# Editing a nanobody against a HotDog domain

A phenylalanine on a helix of the target meets side chains from all three binding loops of a nanobody. The target is an acyl-CoA thioesterase-like N-terminal HotDog domain-containing protein from Alphaproteobacteria, and the binder is a 113-residue VHH.

Target sequence: MSDDLLPTRGEQVQAFLGRTPFAQEIGMRCEVMGDEMTAIMPFQQKLIGNFTIQALHGGAIAAFLELTAMAQVYLVTEHLERPPRPINITIDYLRQGHAKDTFARATITKMGRRMCSVRAEAWQDERSKPVTSLLAHFKVSGD

Starting nanobody: QVQLQESGGGLVQAGGSLRLSCAASGNISSIYFMGWYRQAPGKEREFVAAIVPGGYPFYADSVKGRFTISRDNAKNTVYLQMNSLKPEDTAVYYCASSFEVYWGQGTQVTVSS

Structure prediction before any mutation:
Amino acid sequence: MSDDLLPTRGEQVQAFLGRTPFAQEIGMRCEVMGDEMTAIMPFQQKLIGNFTIQALHGGAIAAFLELTAMAQVYLVTEHLERPPRPINITIDYLRQGHAKDTFARATITKMGRRMCSVRAEAWQDERSKPVTSLLAHFKVSGD
Amino acid sequence: QVQLQESGGGLVQAGGSLRLSCAASGNISSIYFMGWYRQAPGKEREFVAAIVPGGYPFYADSVKGRFTISRDNAKNTVYLQMNSLKPEDTAVYYCASSFEVYWGQGTQVTVSS
């Protein structure tokens, strides 16, 4: 009964993104469904990195993807009071991003006591043809 | 285990320029996003500029065209060149990495009219 007055973990993740100025700068939002989430970076002209072909800057997509992975780990690590600290991050640029909305999802590949391994992908038209992928490890043992 | 050290703040007349530096040390493999934020007395901390891998800059609208962010990956250092400074730019400027997980101590910028 009193638990109905406490924010859910999904609400805590939304609050984290809402108070993260960079997430606001790129227009990032997410839909949280239990332990899963889909992140969205709506198209904005300021995200274009190659004006000749109107391609999104790969670094903008990469930053969006890292924040997606961090939020996904935070979503499933309820004992952490703050978002998890990254240990390392590897990003692969697979395809050019076009001037349209970009979506991302992250998948926990291994959950340990101290470390969480995550894979994430960003796509625009087809989930099977990601534009950028990420492999990351986050500290989850607490502060 | 990331340390961020700002430098370059100070007092300057309106219309003047300053260059801030932020050197990162420690676990460099966890750092790819670096940025600048500022907080004036009695106001919320706000985003100023950020740079991501590949050198792509993001700017808050209030500083676009006046401030330039750049990064020297060999030195793990990010710079903020601030031109055409206004009294409204007066604040403590903070360097941050990993989307505001790691913070520096801050450097004061004061722009007098």

Numbering runs sequentially along each chain and follows no antibody scheme. The phenylalanine is target F22, and the site also takes in helical residues such as P21, E66 and M70, the loop residue H57, and a strand running from R85 to I91. Every structure and binding outcome here is computed, not measured.

Each design edits the template, meaning the best sequence so far, and is compared with it.

## Design 1: E100->F

Our model suggests that E100->F, in CDR3, hinders recognition of the target. The glutamate rests against target T20 and P21, whereas the phenylalanine keeps T20, leaves P21 and reaches F16, M70 and P83. Neighbouring contacts rearrange, with binder V101 losing target M70 and binder Y102 losing target R85. The ring may disturb more than it adds.

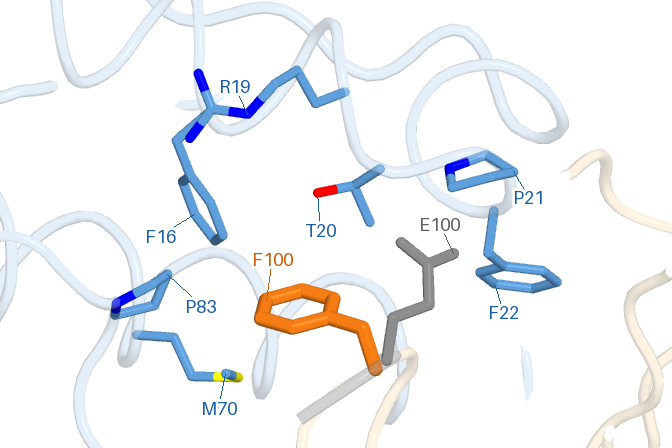
E100->F near target T20, P21, M70 and P83, with the old side chain gray, the new one orange and target residues blue. These views use one predicted model apiece and draw its polar contacts as dashes; a bond that most other predictions lack is treated as absent in the text.

## Design 2: E100->Y

The edit under evaluation is E100->Y, and the result is predicted to bind far more loosely than the template. The model cannot place this binder reliably, so the tyrosine's contacts are unknown. A bulky aromatic seems to suit this position poorly, but the structural reason is uncertain.

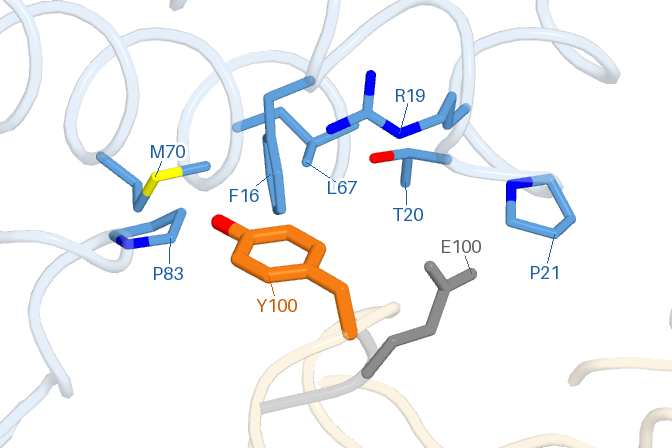
E100->Y with target F16, T20, P21 and M70.

## Design 3: Y32->T

By the model's reckoning, the Y32->T variant is a far stronger binder than the template. In CDR1, the tyrosine lies against target I89 and I91. Threonine keeps I89 and forms a hydrogen bond to target E66. Its short side chain probably holds a hydroxyl at a good distance from the carboxylate. This design becomes the template.

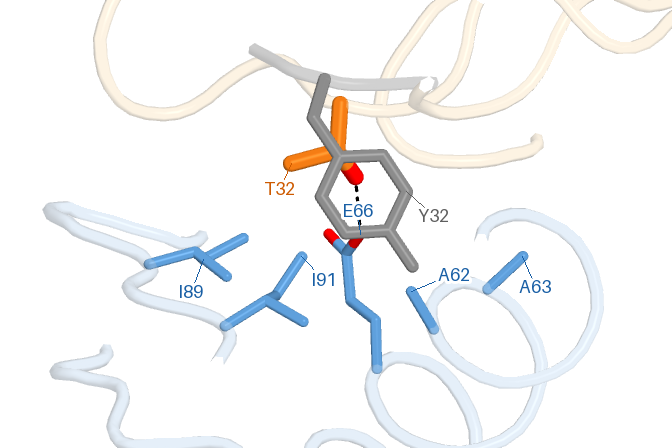
Y32->T with target E66, I89 and I91.

## Design 4: S29->L + P53->R + F58->V

Our model suggests that S29->L + P53->R + F58->V weakens recognition. Binder position 29, in CDR1, only grazes the target strand with either side chain. In CDR2, the proline contacts target G59, A62 and I91, while arginine finds no lasting partner. Valine at 58 keeps target F22 and meets E25, but gives up I26, L47 and A60. Lost nonpolar packing in CDR2 is a plausible cause, though no single edit can be blamed.

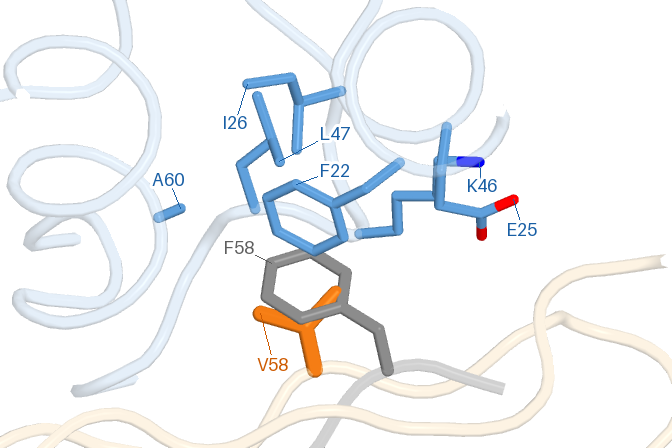
F58->V with target F22, E25, I26, L47 and A60.

## Design 5: Y56->T + E100->Y + Y102->P

Here Y56->T + E100->Y + Y102->P is evaluated, and the modelled binding is looser than the template's. Threonine at 56, in CDR2, retains only a faint contact with target H57, and proline at 102, in CDR3, loses target R85. Tyrosine at 100 trades target T20 and P21 for F16 and P83, hydrogen bonding to the P83 backbone. The binder also moves, breaking the bond from its N27 to the target I87 backbone. The effects of the three edits cannot be separated.

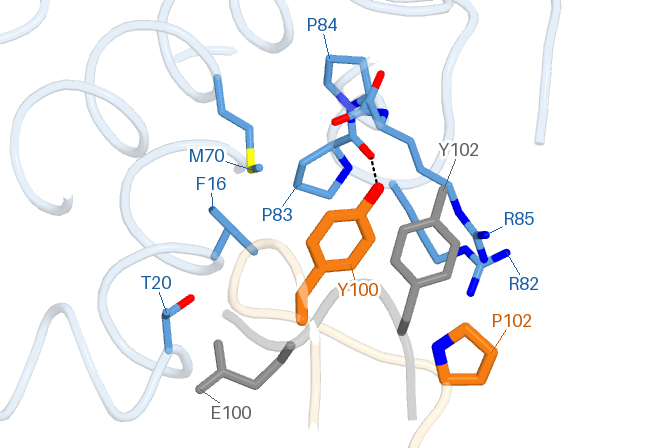
E100->Y + Y102->P with target F16, R82, P83 and R85.

## Design 6: V101->I

By the model's reckoning, the V101->I variant is about as good a binder as the template. This CDR3 valine touches target M70, and the longer isoleucine also reaches P83 and R85. Added contact does not always bring a predicted gain, and valine stays.

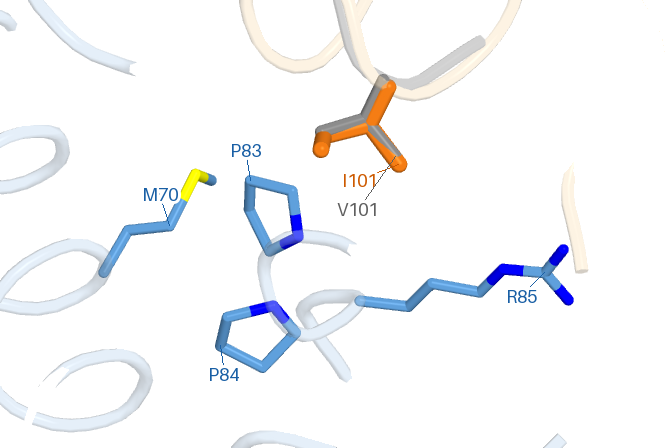
V101->I with target M70, P83 and R85.

## Design 7: F33->G

Our model suggests that F33->G severely hinders recognition. The CDR1 phenylalanine sits against target F22, while glycine makes no stable contact, and binder S30 also loses target P86. Removing the ring probably leaves a gap beside F22 and may make the loop more flexible.

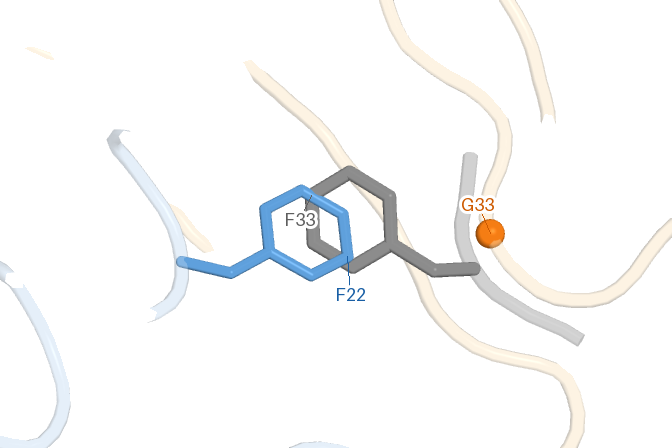
F33->G with target F22.

## Design 8: Y59->R

With Y59->R under evaluation, the binder is predicted to hold about as tightly as the template. Both side chains at this CDR2 position merely skim target E25. Arginine could in principle pair with that glutamate, but no salt bridge appears, and the template keeps its tyrosine.

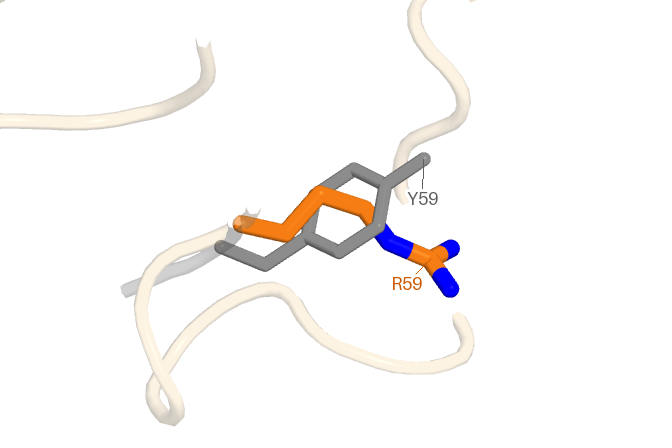
Y59->R, with no target residue near enough to be drawn.

## Design 9: S98->R

By the model's reckoning, the S98->R variant is a far weaker binder than the template. Arginine preserves this CDR3 serine's contact with target P86 and adds a hydrogen bond to its backbone. However, binder S30 loses target P86 and I87, and binder E100 loses target T20. The long side chain may crowd a space suited to a small one, at a cost the new bond cannot repay.

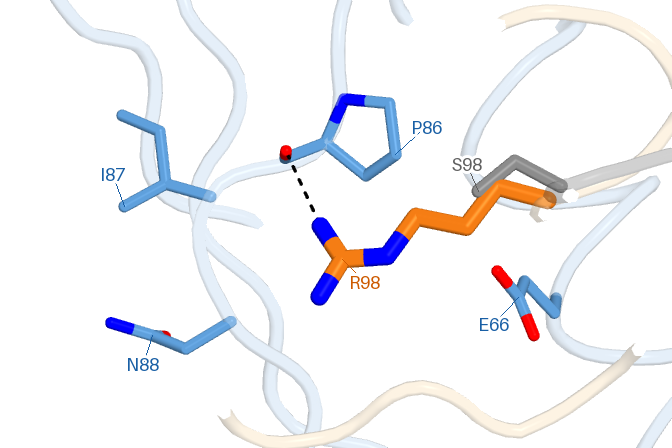
S98->R with target E66, P86, I87 and N88.

## Design 10: Y56->F

Our model suggests that Y56->F enhances recognition of the target. The tyrosine leans on target H57, and phenylalanine keeps that contact while extending to L47, I48 and G49. Binder F99 also gains target M70. Without a hydroxyl that needs water or a bonding partner, the ring may settle more easily against this largely nonpolar patch. The edit joins Y32->T in the template.

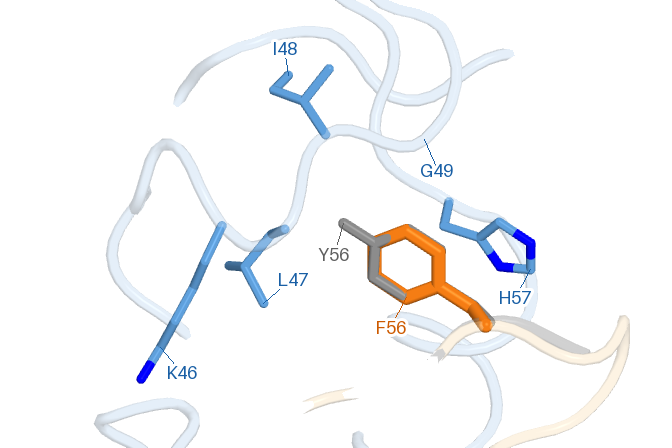
Y56->F with target L47, I48, G49 and H57.

## Design 11: E100->D

The edit being evaluated is E100->D, and its computed binding is about as tight as the template's. The shorter aspartate gives up close contact with target T20 and P21 and only brushes R19 and T20. The glutamate's packing therefore seems to matter little, which points to bulk or lost charge as the trouble with the aromatics. Glutamate stays.

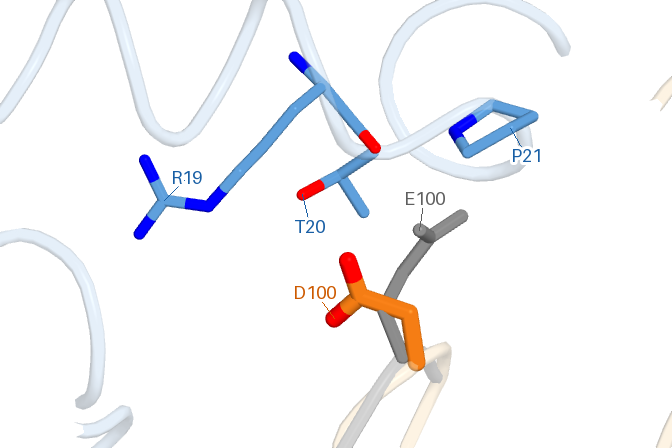
E100->D with target R19, T20 and P21.

## Design 12: A50->F

By the model's reckoning, the A50->F variant binds far more weakly than the template. This CDR2 alanine touches target F22, and phenylalanine adds G59 and A63. Meanwhile binder F33 and V52 both lose target F22, with F33 meeting target A63 and E66 instead. The new ring appears to displace neighbours that already fit well.

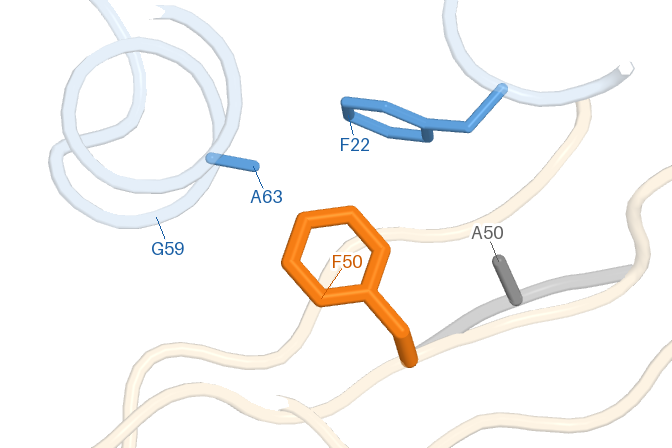
A50->F with target F22, G59 and A63.

## Design 13: F33->M + E100->Y + Y102->Q

Our model suggests that F33->M + E100->Y + Y102->Q greatly impairs recognition. Methionine still meets target F22, tyrosine at 100 still meets T20 and P21, and position 102 swaps a marginal contact with target R85 for one with P86. These small differences do not explain the drop. E100->Y is unfavorable alone on an earlier template, but its share here is unknown.

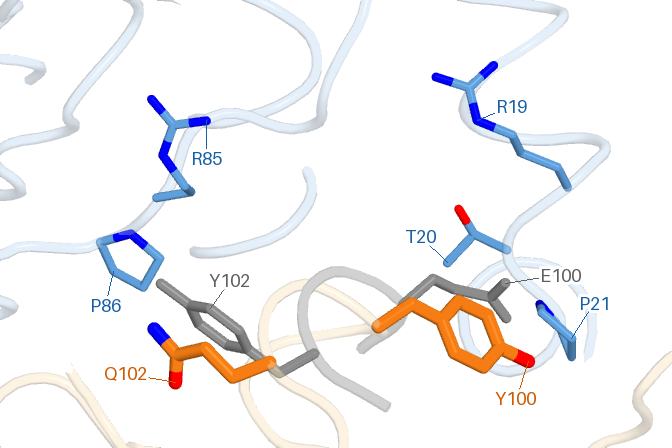
E100->Y + Y102->Q with target T20, P21, R85 and P86.

## Design 14: Y59->N

When Y59->N is evaluated, the expected binding roughly matches the template's. Asparagine, like tyrosine and arginine, hardly reaches target E25, which suggests that this position lies at the tolerant edge of the interface. The template is unchanged.

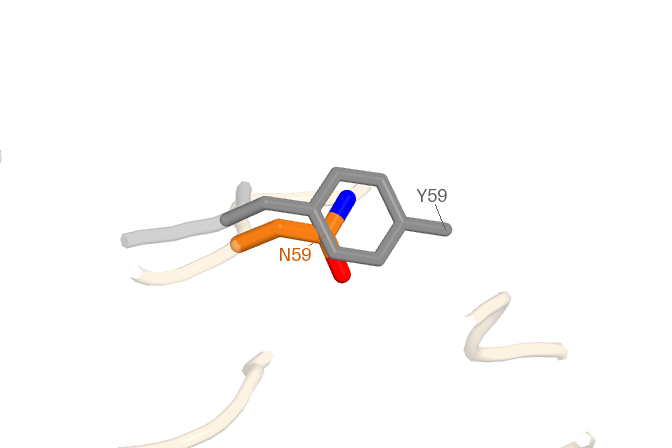
Y59->N, with no target residue close enough to show.

## Design 15: F33->Y + V52->I + P53->I

By the model's reckoning, the F33->Y + V52->I + P53->I variant is a stronger binder than the template. Tyrosine at 33 keeps a ring against target F22. In CDR2, isoleucine at 52 holds target F22 and G59 while exchanging A63 for A60, and isoleucine at 53 retains G59.

Elsewhere, the backbone of binder G54 gains a hydrogen bond to target H57, and binder T32 and F58 gain target A63 and P21 respectively. Binder S30 loses target P86 and I87, and binder F47 loses target E25. The loops may fit better overall, but no edit can be credited alone. All three enter the template.

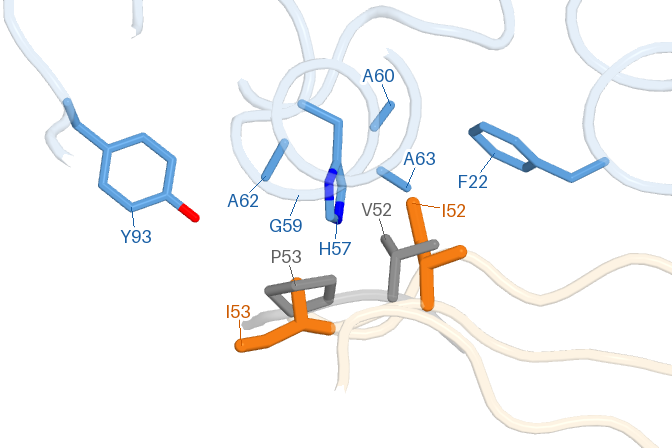
V52->I + P53->I with target F22, H57, G59, A60 and A63.

## Design 16: V101->R

Our model suggests that V101->R has little effect on recognition. Arginine keeps the valine's contacts with target M70, R85 and P86, and adds P83, P84 and a backbone hydrogen bond to R85. It also brings a positive charge close to target R82, and that repulsion may cancel the gains. Valine stays.

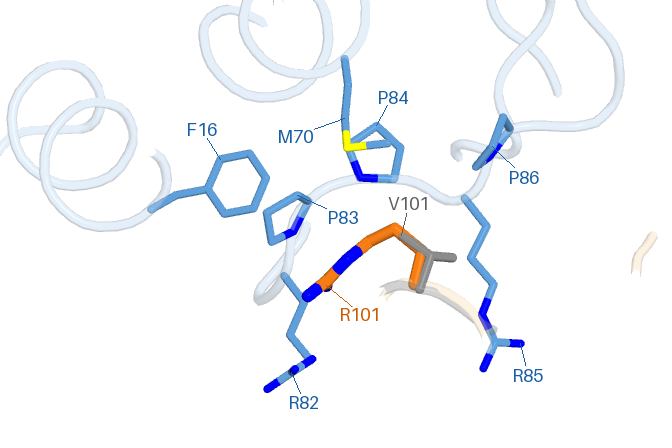
V101->R with target M70, R82, P83, R85 and P86.

## Design 17: Y102->T

It is Y102->T that is evaluated here, and the result is predicted to be a far looser binder than the template. The tyrosine lies along target R85 and P86 and hydrogen bonds to the P86 backbone. Threonine, probably too short to reach, makes no persistent contact. The binder repositions, and despite some new contacts it loses the bond from its G54 to target H57 and the contact of its F56 with target L47. The template keeps tyrosine.

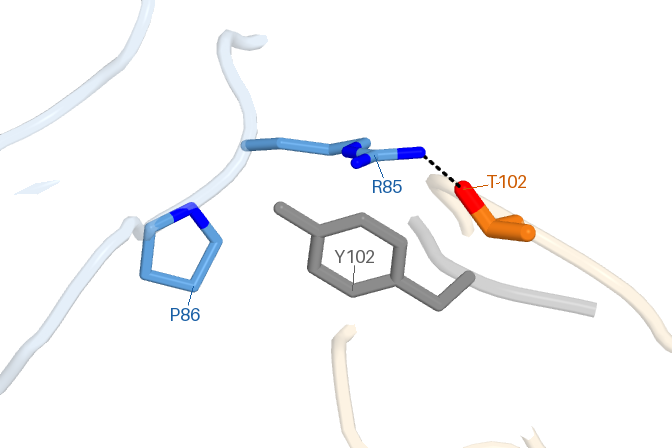
Y102->T with target R85 and P86.

## What this target wants from a binder

The best sequence is design 15, which carries Y32->T + F33->Y + V52->I + P53->I + Y56->F. It is predicted to bind far better than the starting nanobody, and its interface is modelled with confidence.

Final nanobody: QVQLQESGGGLVQAGGSLRLSCAASGNISSITYMGWYRQAPGKEREFVAAIIIGGFPFYADSVKGRFTISRDNAKNTVYLQMNSLKPEDTAVYYCASSFEVYWGQGTQVTVSS

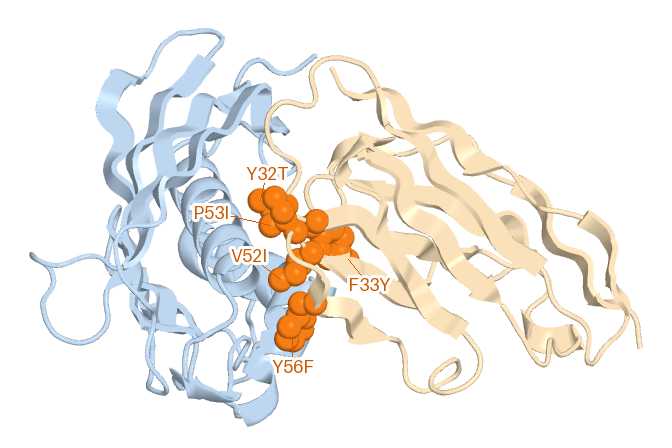
The whole final complex, with the target pale blue, the binder pale orange and the side chains that differ from the start as orange spheres.

The predictions favor an aromatic and aliphatic cluster around target F22, supplied by binder Y33, I52, F58 and F99. Beside it, they favor phenylalanine at binder 56, against target L47 and H57, and threonine at binder 32, whose hydroxyl can bond to target E66. Binder Y33, I52 and I53 are supported as a set, while the role of F99 is inferred from contacts alone.

Along the target strand, the modelled interface uses hydrogen bonds from binder N27, S30 and Y102 to the backbone of target I87, I89 and P86 respectively. Of these binder residues only Y102 is tested, and the predictions favor keeping it. Binder positions 59 and 101 tolerate the replacements tried without benefit, and position 100 accepts either acidic residue.

The predictions argue against large side chains at binder 50 and 98, aromatics at 100, and stripping the ring from 33 or 102. They favor new contacts that leave the packing around target F22 and the hold on the strand in place.